Scientist: The target is a DUF5606 domain-containing protein from Flavobacteriia.

Target sequence: MGLEKIVAISGKPGLYEIITQTKGGLIVQSLIDKKRLPINAMHNVSVLNDIAIYTYDDEIPLREVFKSINKKDGDIINHKENNATLLSFFGEVLPDFDEERVYPSNIKKVIQWYHILANANFDFSSVGENNEEEE

Starting minibinder: QLLKYTKADKELAIDIFSETERIVKTYSEEEAEELFVKKLNEVLESPAYKEAKNKLIVILRAIQLFQAYMNGDEKQIKRLYAYYEKILDNQ

The two are predicted to dock like this:
């Protein structure tokens, strides 16, 4: 399972994996409850593999942030922690993140998505833009 | 997993991206939606779709492109054409 097939859908909680095409759209499956639902051309879909996090010098792909969270020693915080805790944690994961453009709400979403992926047994060591060893 | 785009993947991408662009630039939002859905259904029967190895990803990107045009999201449109070019370059 690669991040290229993992999407977030506007207005719908959680993350989804693309399963197949149907008439007028796609069938996706929730990583949380495994329920399937159709999506169509009117749904706004974000592909996780496309997302980047601002740093002071540039930006880093979200997939690399996930790898960093996965390698971190100790427990990974809950996305419902207060803003100070979220900011402190994220500073440990990505010391160069741009605090003027990356908000606590963005960090909350990243942590929430990390836990969804982890609970679905996603293999974080397999993500990378051209990692030949992941298969 | 390294994504490698086949000739059929490229043919599918060219087919649906070019038609998506034509539709969104030519027709009203209501007409464009109807025509795009019709195109999605047409590609299910195409030889390129049947042979494509990354067909679901290509279809997803076309849906994203349609939505980006409907929302006037110029930044997303630019990103999706960059992705499209990667499909064409077999990178």

All structures and binding outcomes here are computed, not measured in a laboratory.

The first round is L60Q, in the binder's fourth helix, where leucine rests against target I18, L26 and V47. Should we expect improvement?

Colleague: No, expect a steep decline. No reliable pose emerges, probably because a polar amide suits that hydrophobic patch poorly.

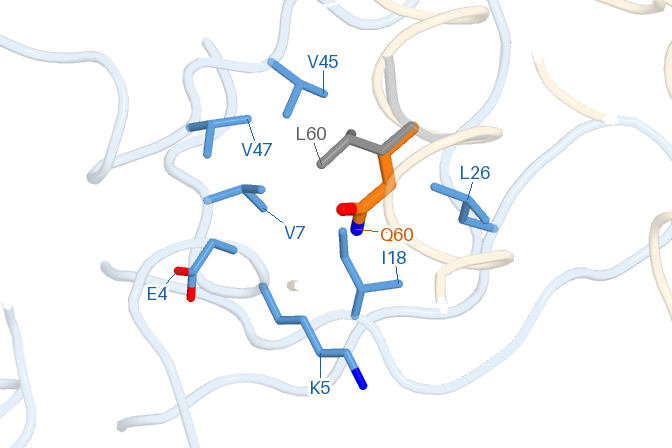
L60Q overlaid on the earlier pose near target I18, L26 and V47, with the old side chain gray, the new orange and target residues blue. Here and below, any dashes link polar atoms that lie close in one sampled model; the text counts only contacts that most of the models share.

Scientist: Binder R61 lies against target V47 and forms a salt bridge with D50. How does R61L look?

Colleague: Poor: predicted binding deteriorates sharply, and the pose is uncertain. Leucine cannot form that salt bridge, which may explain it.

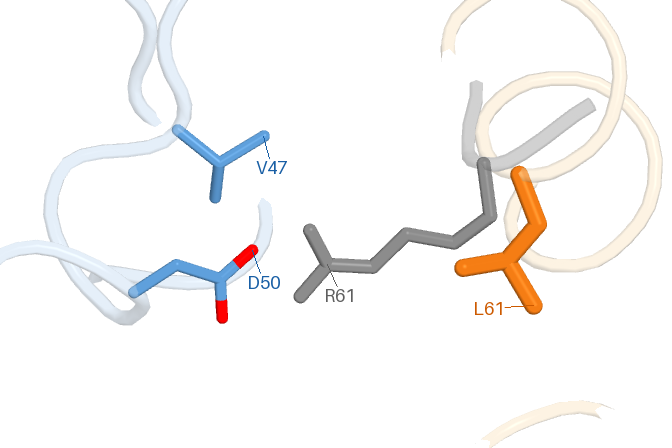
R61L beside target V47 and D50.

Scientist: Would R61D with E33Q bind better or worse? E33, in the binder's second helix, touches target M42.

Colleague: Far worse, by prediction, with no dependable pose. Aspartate could repel target D50, though the mutations aren't tested separately.

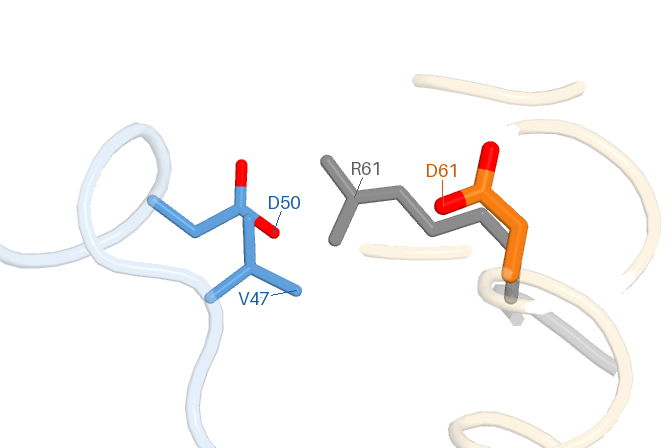
R61D with target V47 and D50.

Scientist: Would R61E with Q64M make a stronger or weaker candidate? Binder Q64 hydrogen-bonds to the backbone of target V45.

Colleague: Weaker, the predictions suggest, again without a trustworthy pose. Glutamate reverses the charge and methionine cannot replace the hydrogen bond; either could hurt.

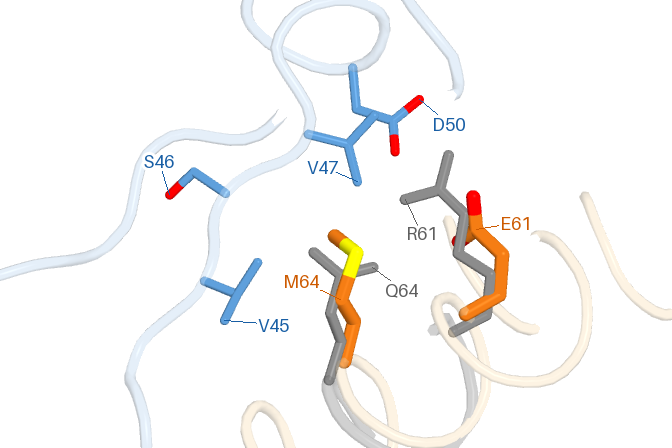
Q64M and R61E near target V45, S46, V47 and D50.

Scientist: Binder L56 contacts target I18, T20 and Q21. Should we expect gains from L56W, together with L60F on the hydrophobic patch?

Colleague: No, expect a large decline. The binder cannot be placed reliably. One or both rings may be too bulky.

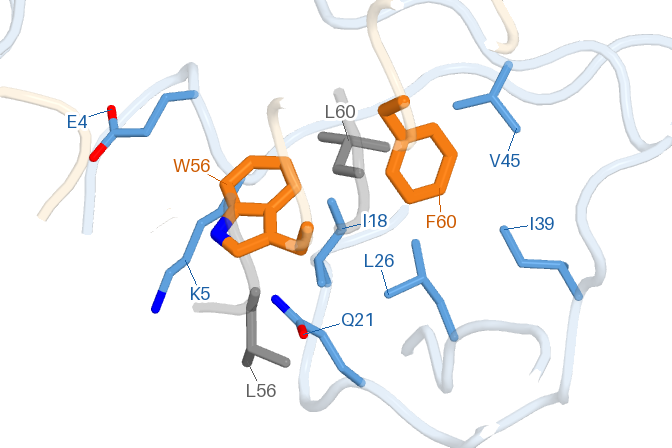
L56W and L60F near target I18, Q21, L26 and V45.

Scientist: L44, in the binder's second helix, leans on target Q21. How does L44F look?

Colleague: Promising: predicted binding improves greatly, making this the baseline. F44 still meets target Q21, while binder L40 loses its backbone hydrogen bond to that residue and L56 and I59 lose contact with it. The broad ring may cover the glutamine better.

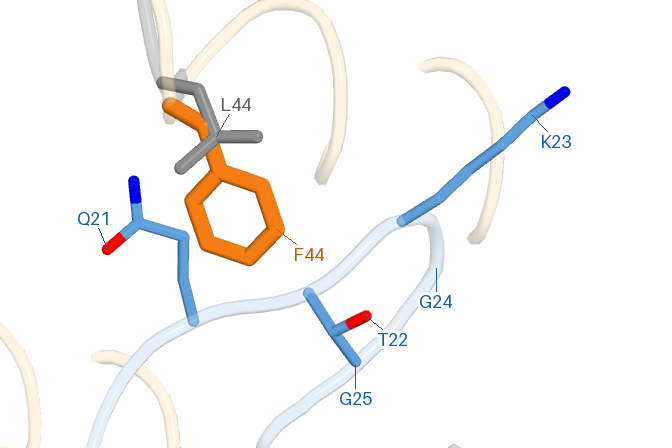
L44F beside target Q21 through G25.

Scientist: In this baseline, binder Q1 hydrogen-bonds to target E129, while N41 touches target K23 and hydrogen-bonds to the G24 backbone. Would Q1R with N41Q bind better or worse?

Colleague: Worse, as modelled. R1 finds no lasting partner, and Q41 keeps only target K23, although binder L56 regains target Q21. Either lost hydrogen bond might be responsible.

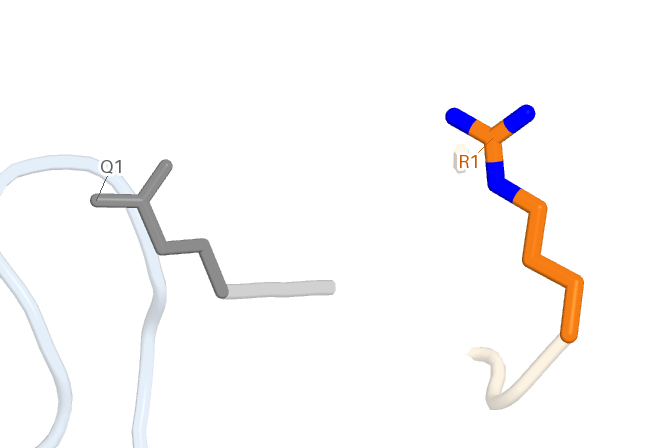
Q1R, with the old binder overlaid on the new pose and no target residue near enough to draw.

Scientist: V37, in the binder's second helix, grazes target G24. Is V37T a stronger or weaker candidate?

Colleague: Stronger in the predictions, so we keep it. Threonine adds a hydroxyl at similar size, but it too only brushes G24, so the contacts don't explain the gain.

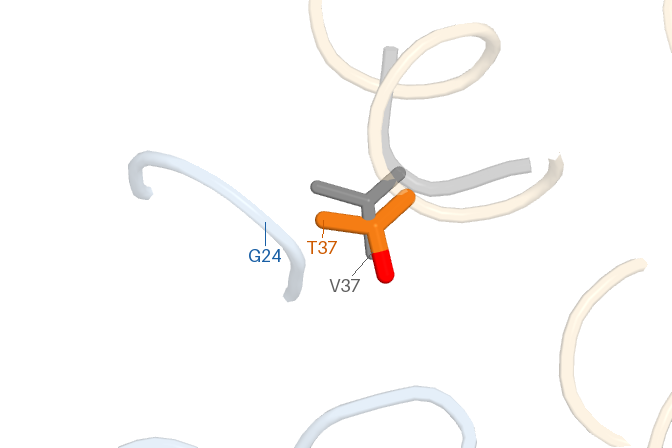
V37T near target G24.

Scientist: Binder K4 lightly touches target E132, and L40 skims target G24 and G25. Should we expect improvement from K4E with L40F?

Colleague: No, expect a large decline. E4 has no stable contact. F40 presses against both glycines, while binder L3 gains target E4 and binder I63 gains target N40. Crowding at the glycine loop or repulsion from the acidic tail could outweigh those additions.

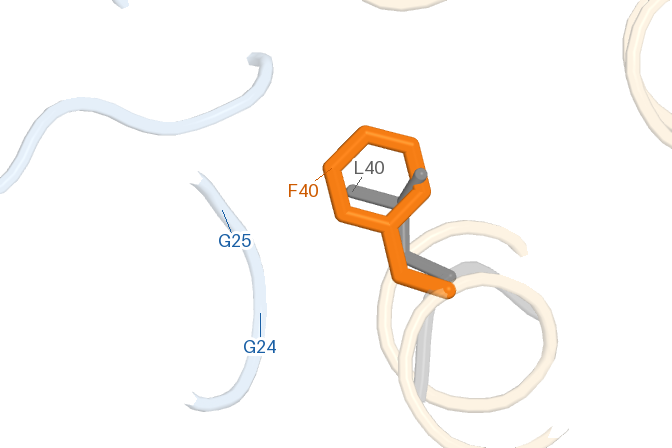
L40F beside target G24 and G25.

Scientist: How does Q64N with Q67F look? Binder Q64 bonds to the target's V45 backbone; Q67 hydrogen-bonds to the A41 backbone and contacts A41, M42 and H43.

Colleague: Poor: predicted binding falls sharply, with no reliable pose. Asparagine may be too short for its bond, and a phenylalanine side chain cannot donate one.

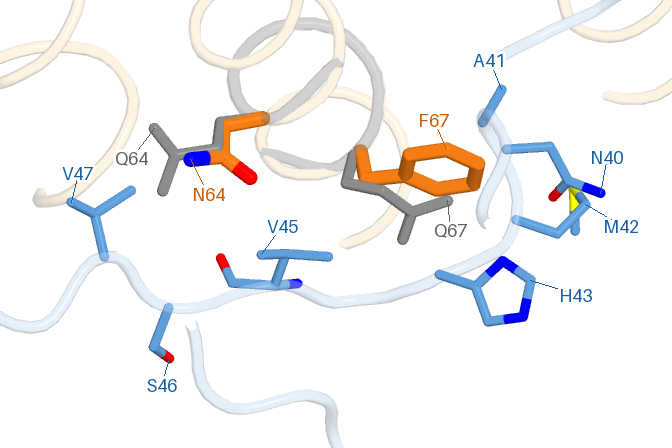
Q67F and Q64N overlaid on the earlier pose, near target A41, M42, H43 and V45.

Scientist: In the binder's loops, L2 brushes target N130 and N54 has no regular partner. Would L2N with N54H bind better or worse?

Colleague: Better, by prediction, and both join the baseline. N2 still only grazes N130, while H54 rests against target E133. That contact may help, but neither mutation is tested alone.

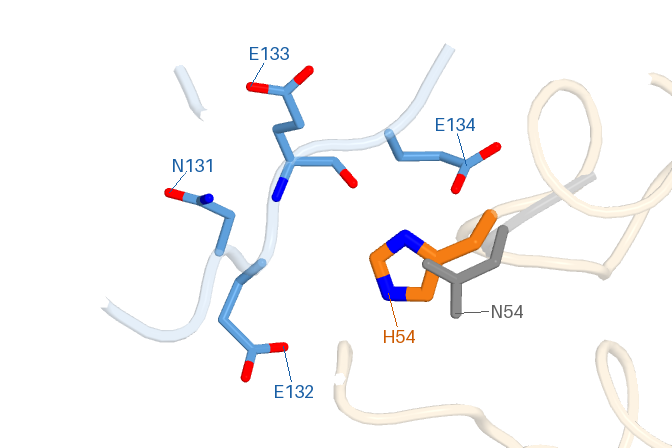
N54H near target N131 through E134.

Scientist: Back to binder F44, against target Q21. Is F44V stronger or weaker?

Colleague: Much weaker, the modelling suggests. Valine still touches Q21, and binder L40 and L56 gain contacts with target G24 and Q21 respectively. These apparently cannot replace the ring's broad surface.

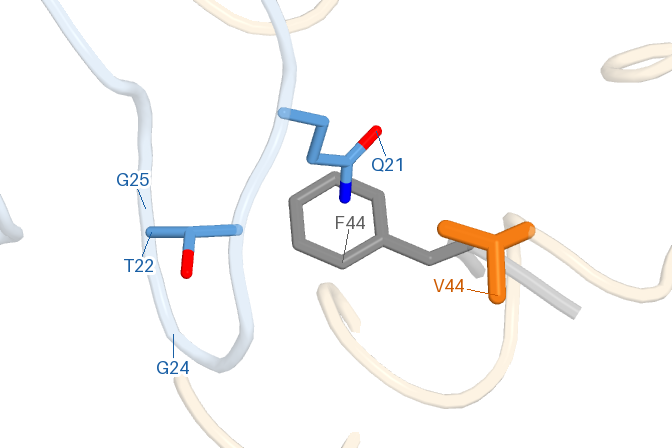
F44V near target Q21, T22, G24 and G25.

Scientist: L3, near the binder's N-terminus, contacts target E4 and N131. Should we expect L3T to help?

Colleague: No, expect no meaningful change. Threonine holds neither contact, suggesting they contribute little. The baseline keeps leucine.

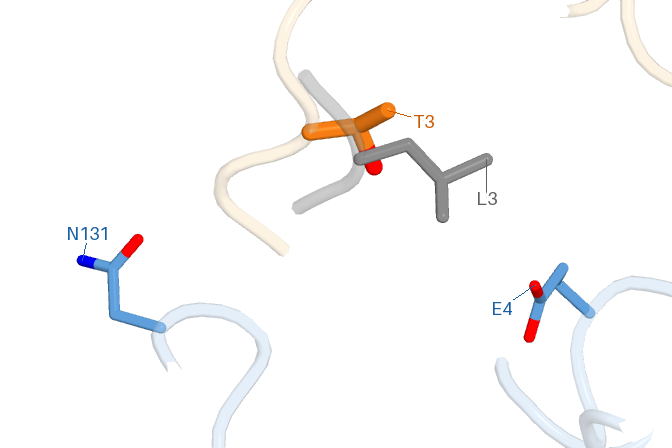
L3T with target E4 and N131.

Scientist: How does F44Q with K55R look? Binder F44 covers target Q21, and K55 just reaches target E134.

Colleague: Poor: predicted binding deteriorates greatly. Q44 still meets Q21, but R55 has no lasting contact and binder R61 loses target V47. Binder L40 regains target G24 and its backbone bond to Q21, and binder L56 regains Q21. Given the valine result, losing the ring is the likelier cause.

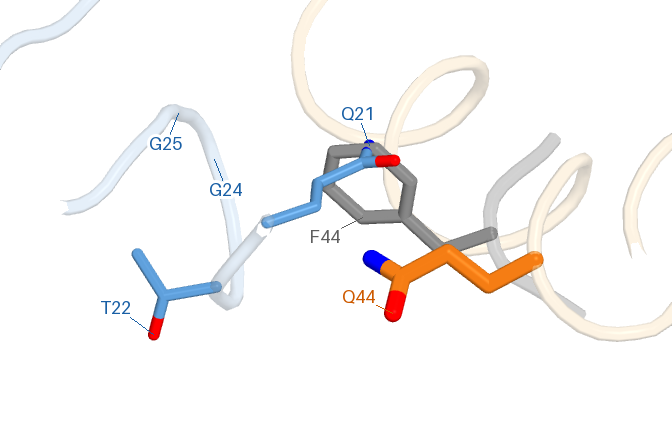
F44Q beside target Q21, T22, G24 and G25.

Scientist: Binder E33 touches target M42, and Q67 now touches M42 and H43. Would E33F with Q67R bind better or worse?

Colleague: Better, as computed, so both are carried forward. F33 spreads across target N40, A41 and M42. R67 hydrogen-bonds to the A41 backbone and lies along M42, H43 and N44, while binder N71 gains a hydrogen bond to N44. A nonpolar ring and a long donor plausibly suit this loop, though their contributions can't be separated.

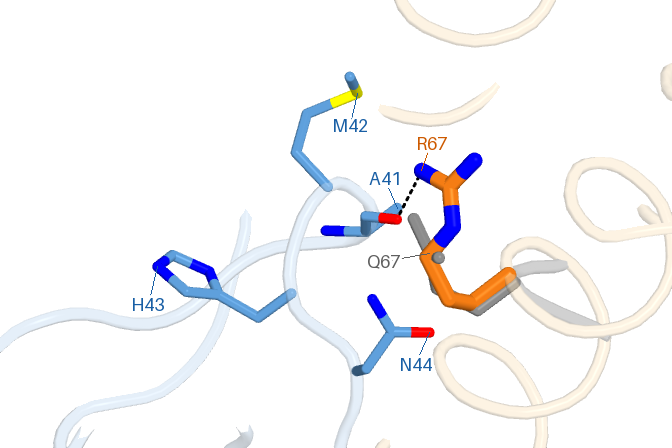
Q67R along target A41, M42, H43 and N44.

Scientist: Is N41Q alone stronger or weaker? Binder N41 still touches target K23 and bonds to the G24 backbone.

Colleague: Neither; it seems equivalent in the predictions, so N41 stays. Glutamine keeps K23 but drops the hydrogen bond, which looks dispensable. That points toward Q1R in the earlier pairing, although the baseline has since changed.

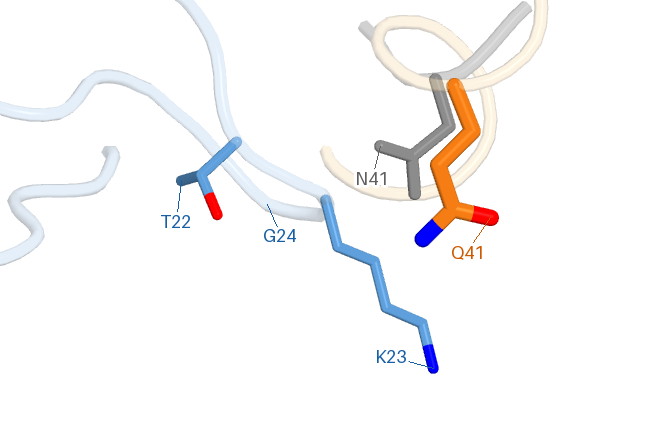
N41Q near target T22, K23 and G24.

Scientist: Binder L56 rests on target I18 and T20, and R67 runs along target A41 to N44. Should we expect improvement from L56P with R67G?

Colleague: No, expect a steep decline. P56 only skims target I18 and L26, and G67 has no stable contact. Binder R61 loses target V47 and binder N71 loses its bond to N44, though binder Y83 now touches and hydrogen-bonds to target D50. Both mutations strip away contact surface and could destabilize the fourth helix.

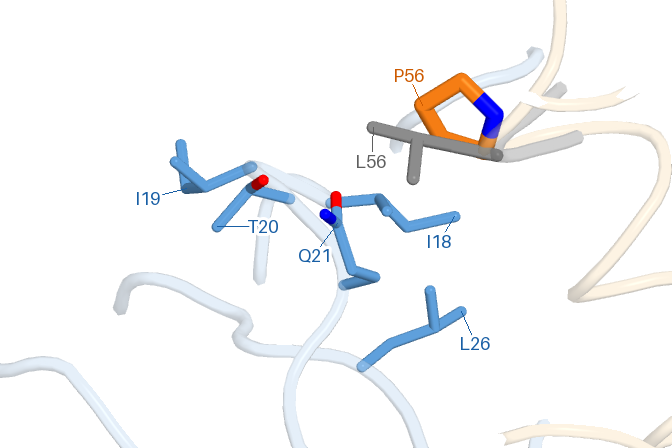
L56P near target I18, T20, Q21 and L26.

Scientist: Which design comes out best, and what does this target want?

Colleague: The one carrying L2N, E33F, V37T, L44F, N54H and Q67R. It is predicted to bind far better than the start, with a confidently modelled interface.

Final sequence: QNLKYTKADKELAIDIFSETERIVKTYSEEEAFELFTKKLNEVFESPAYKEAKHKLIVILRAIQLFRAYMNGDEKQIKRLYAYYEKILDNQ

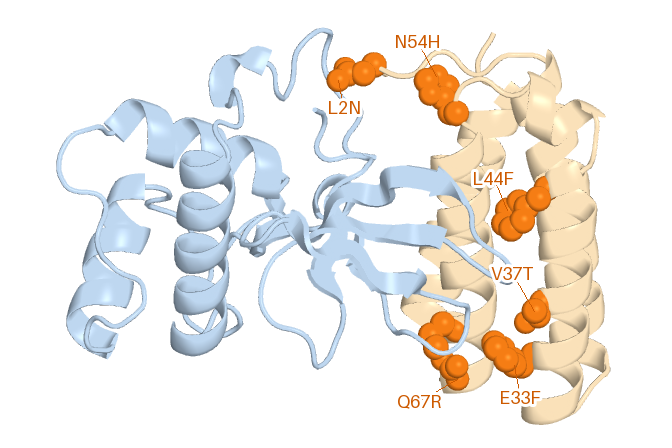
The final complex, with the target pale blue, the binder pale orange and side chains that differ from the start as orange spheres.

The predictions favor an aliphatic core on the binder's fourth helix: L56, I59, L60 and I63 over target I18, T20, L26, V45 and V47. Beside it, they favor R61's positive charge facing target D50 and Q64's amide reaching the V45 backbone. Phenylalanine at binder position 44, against target Q21, gives the clearest single gain. F33 and R67 are favored as a pair along the target's N40 to N44 loop. T37 and the N2 and H54 pair also help, for less obvious reasons, while binder positions 3 and 41 tolerate the substitutions tried.

The predictions argue against glutamine at binder position 60, losing arginine at 61, and shrinking 44. With less certainty, because these come in pairs, they also disfavor aromatic bulk at 40, 56 or 60, removing the hydrogen-bond donors' reach at 64 and 67, and putting proline or glycine in the fourth helix.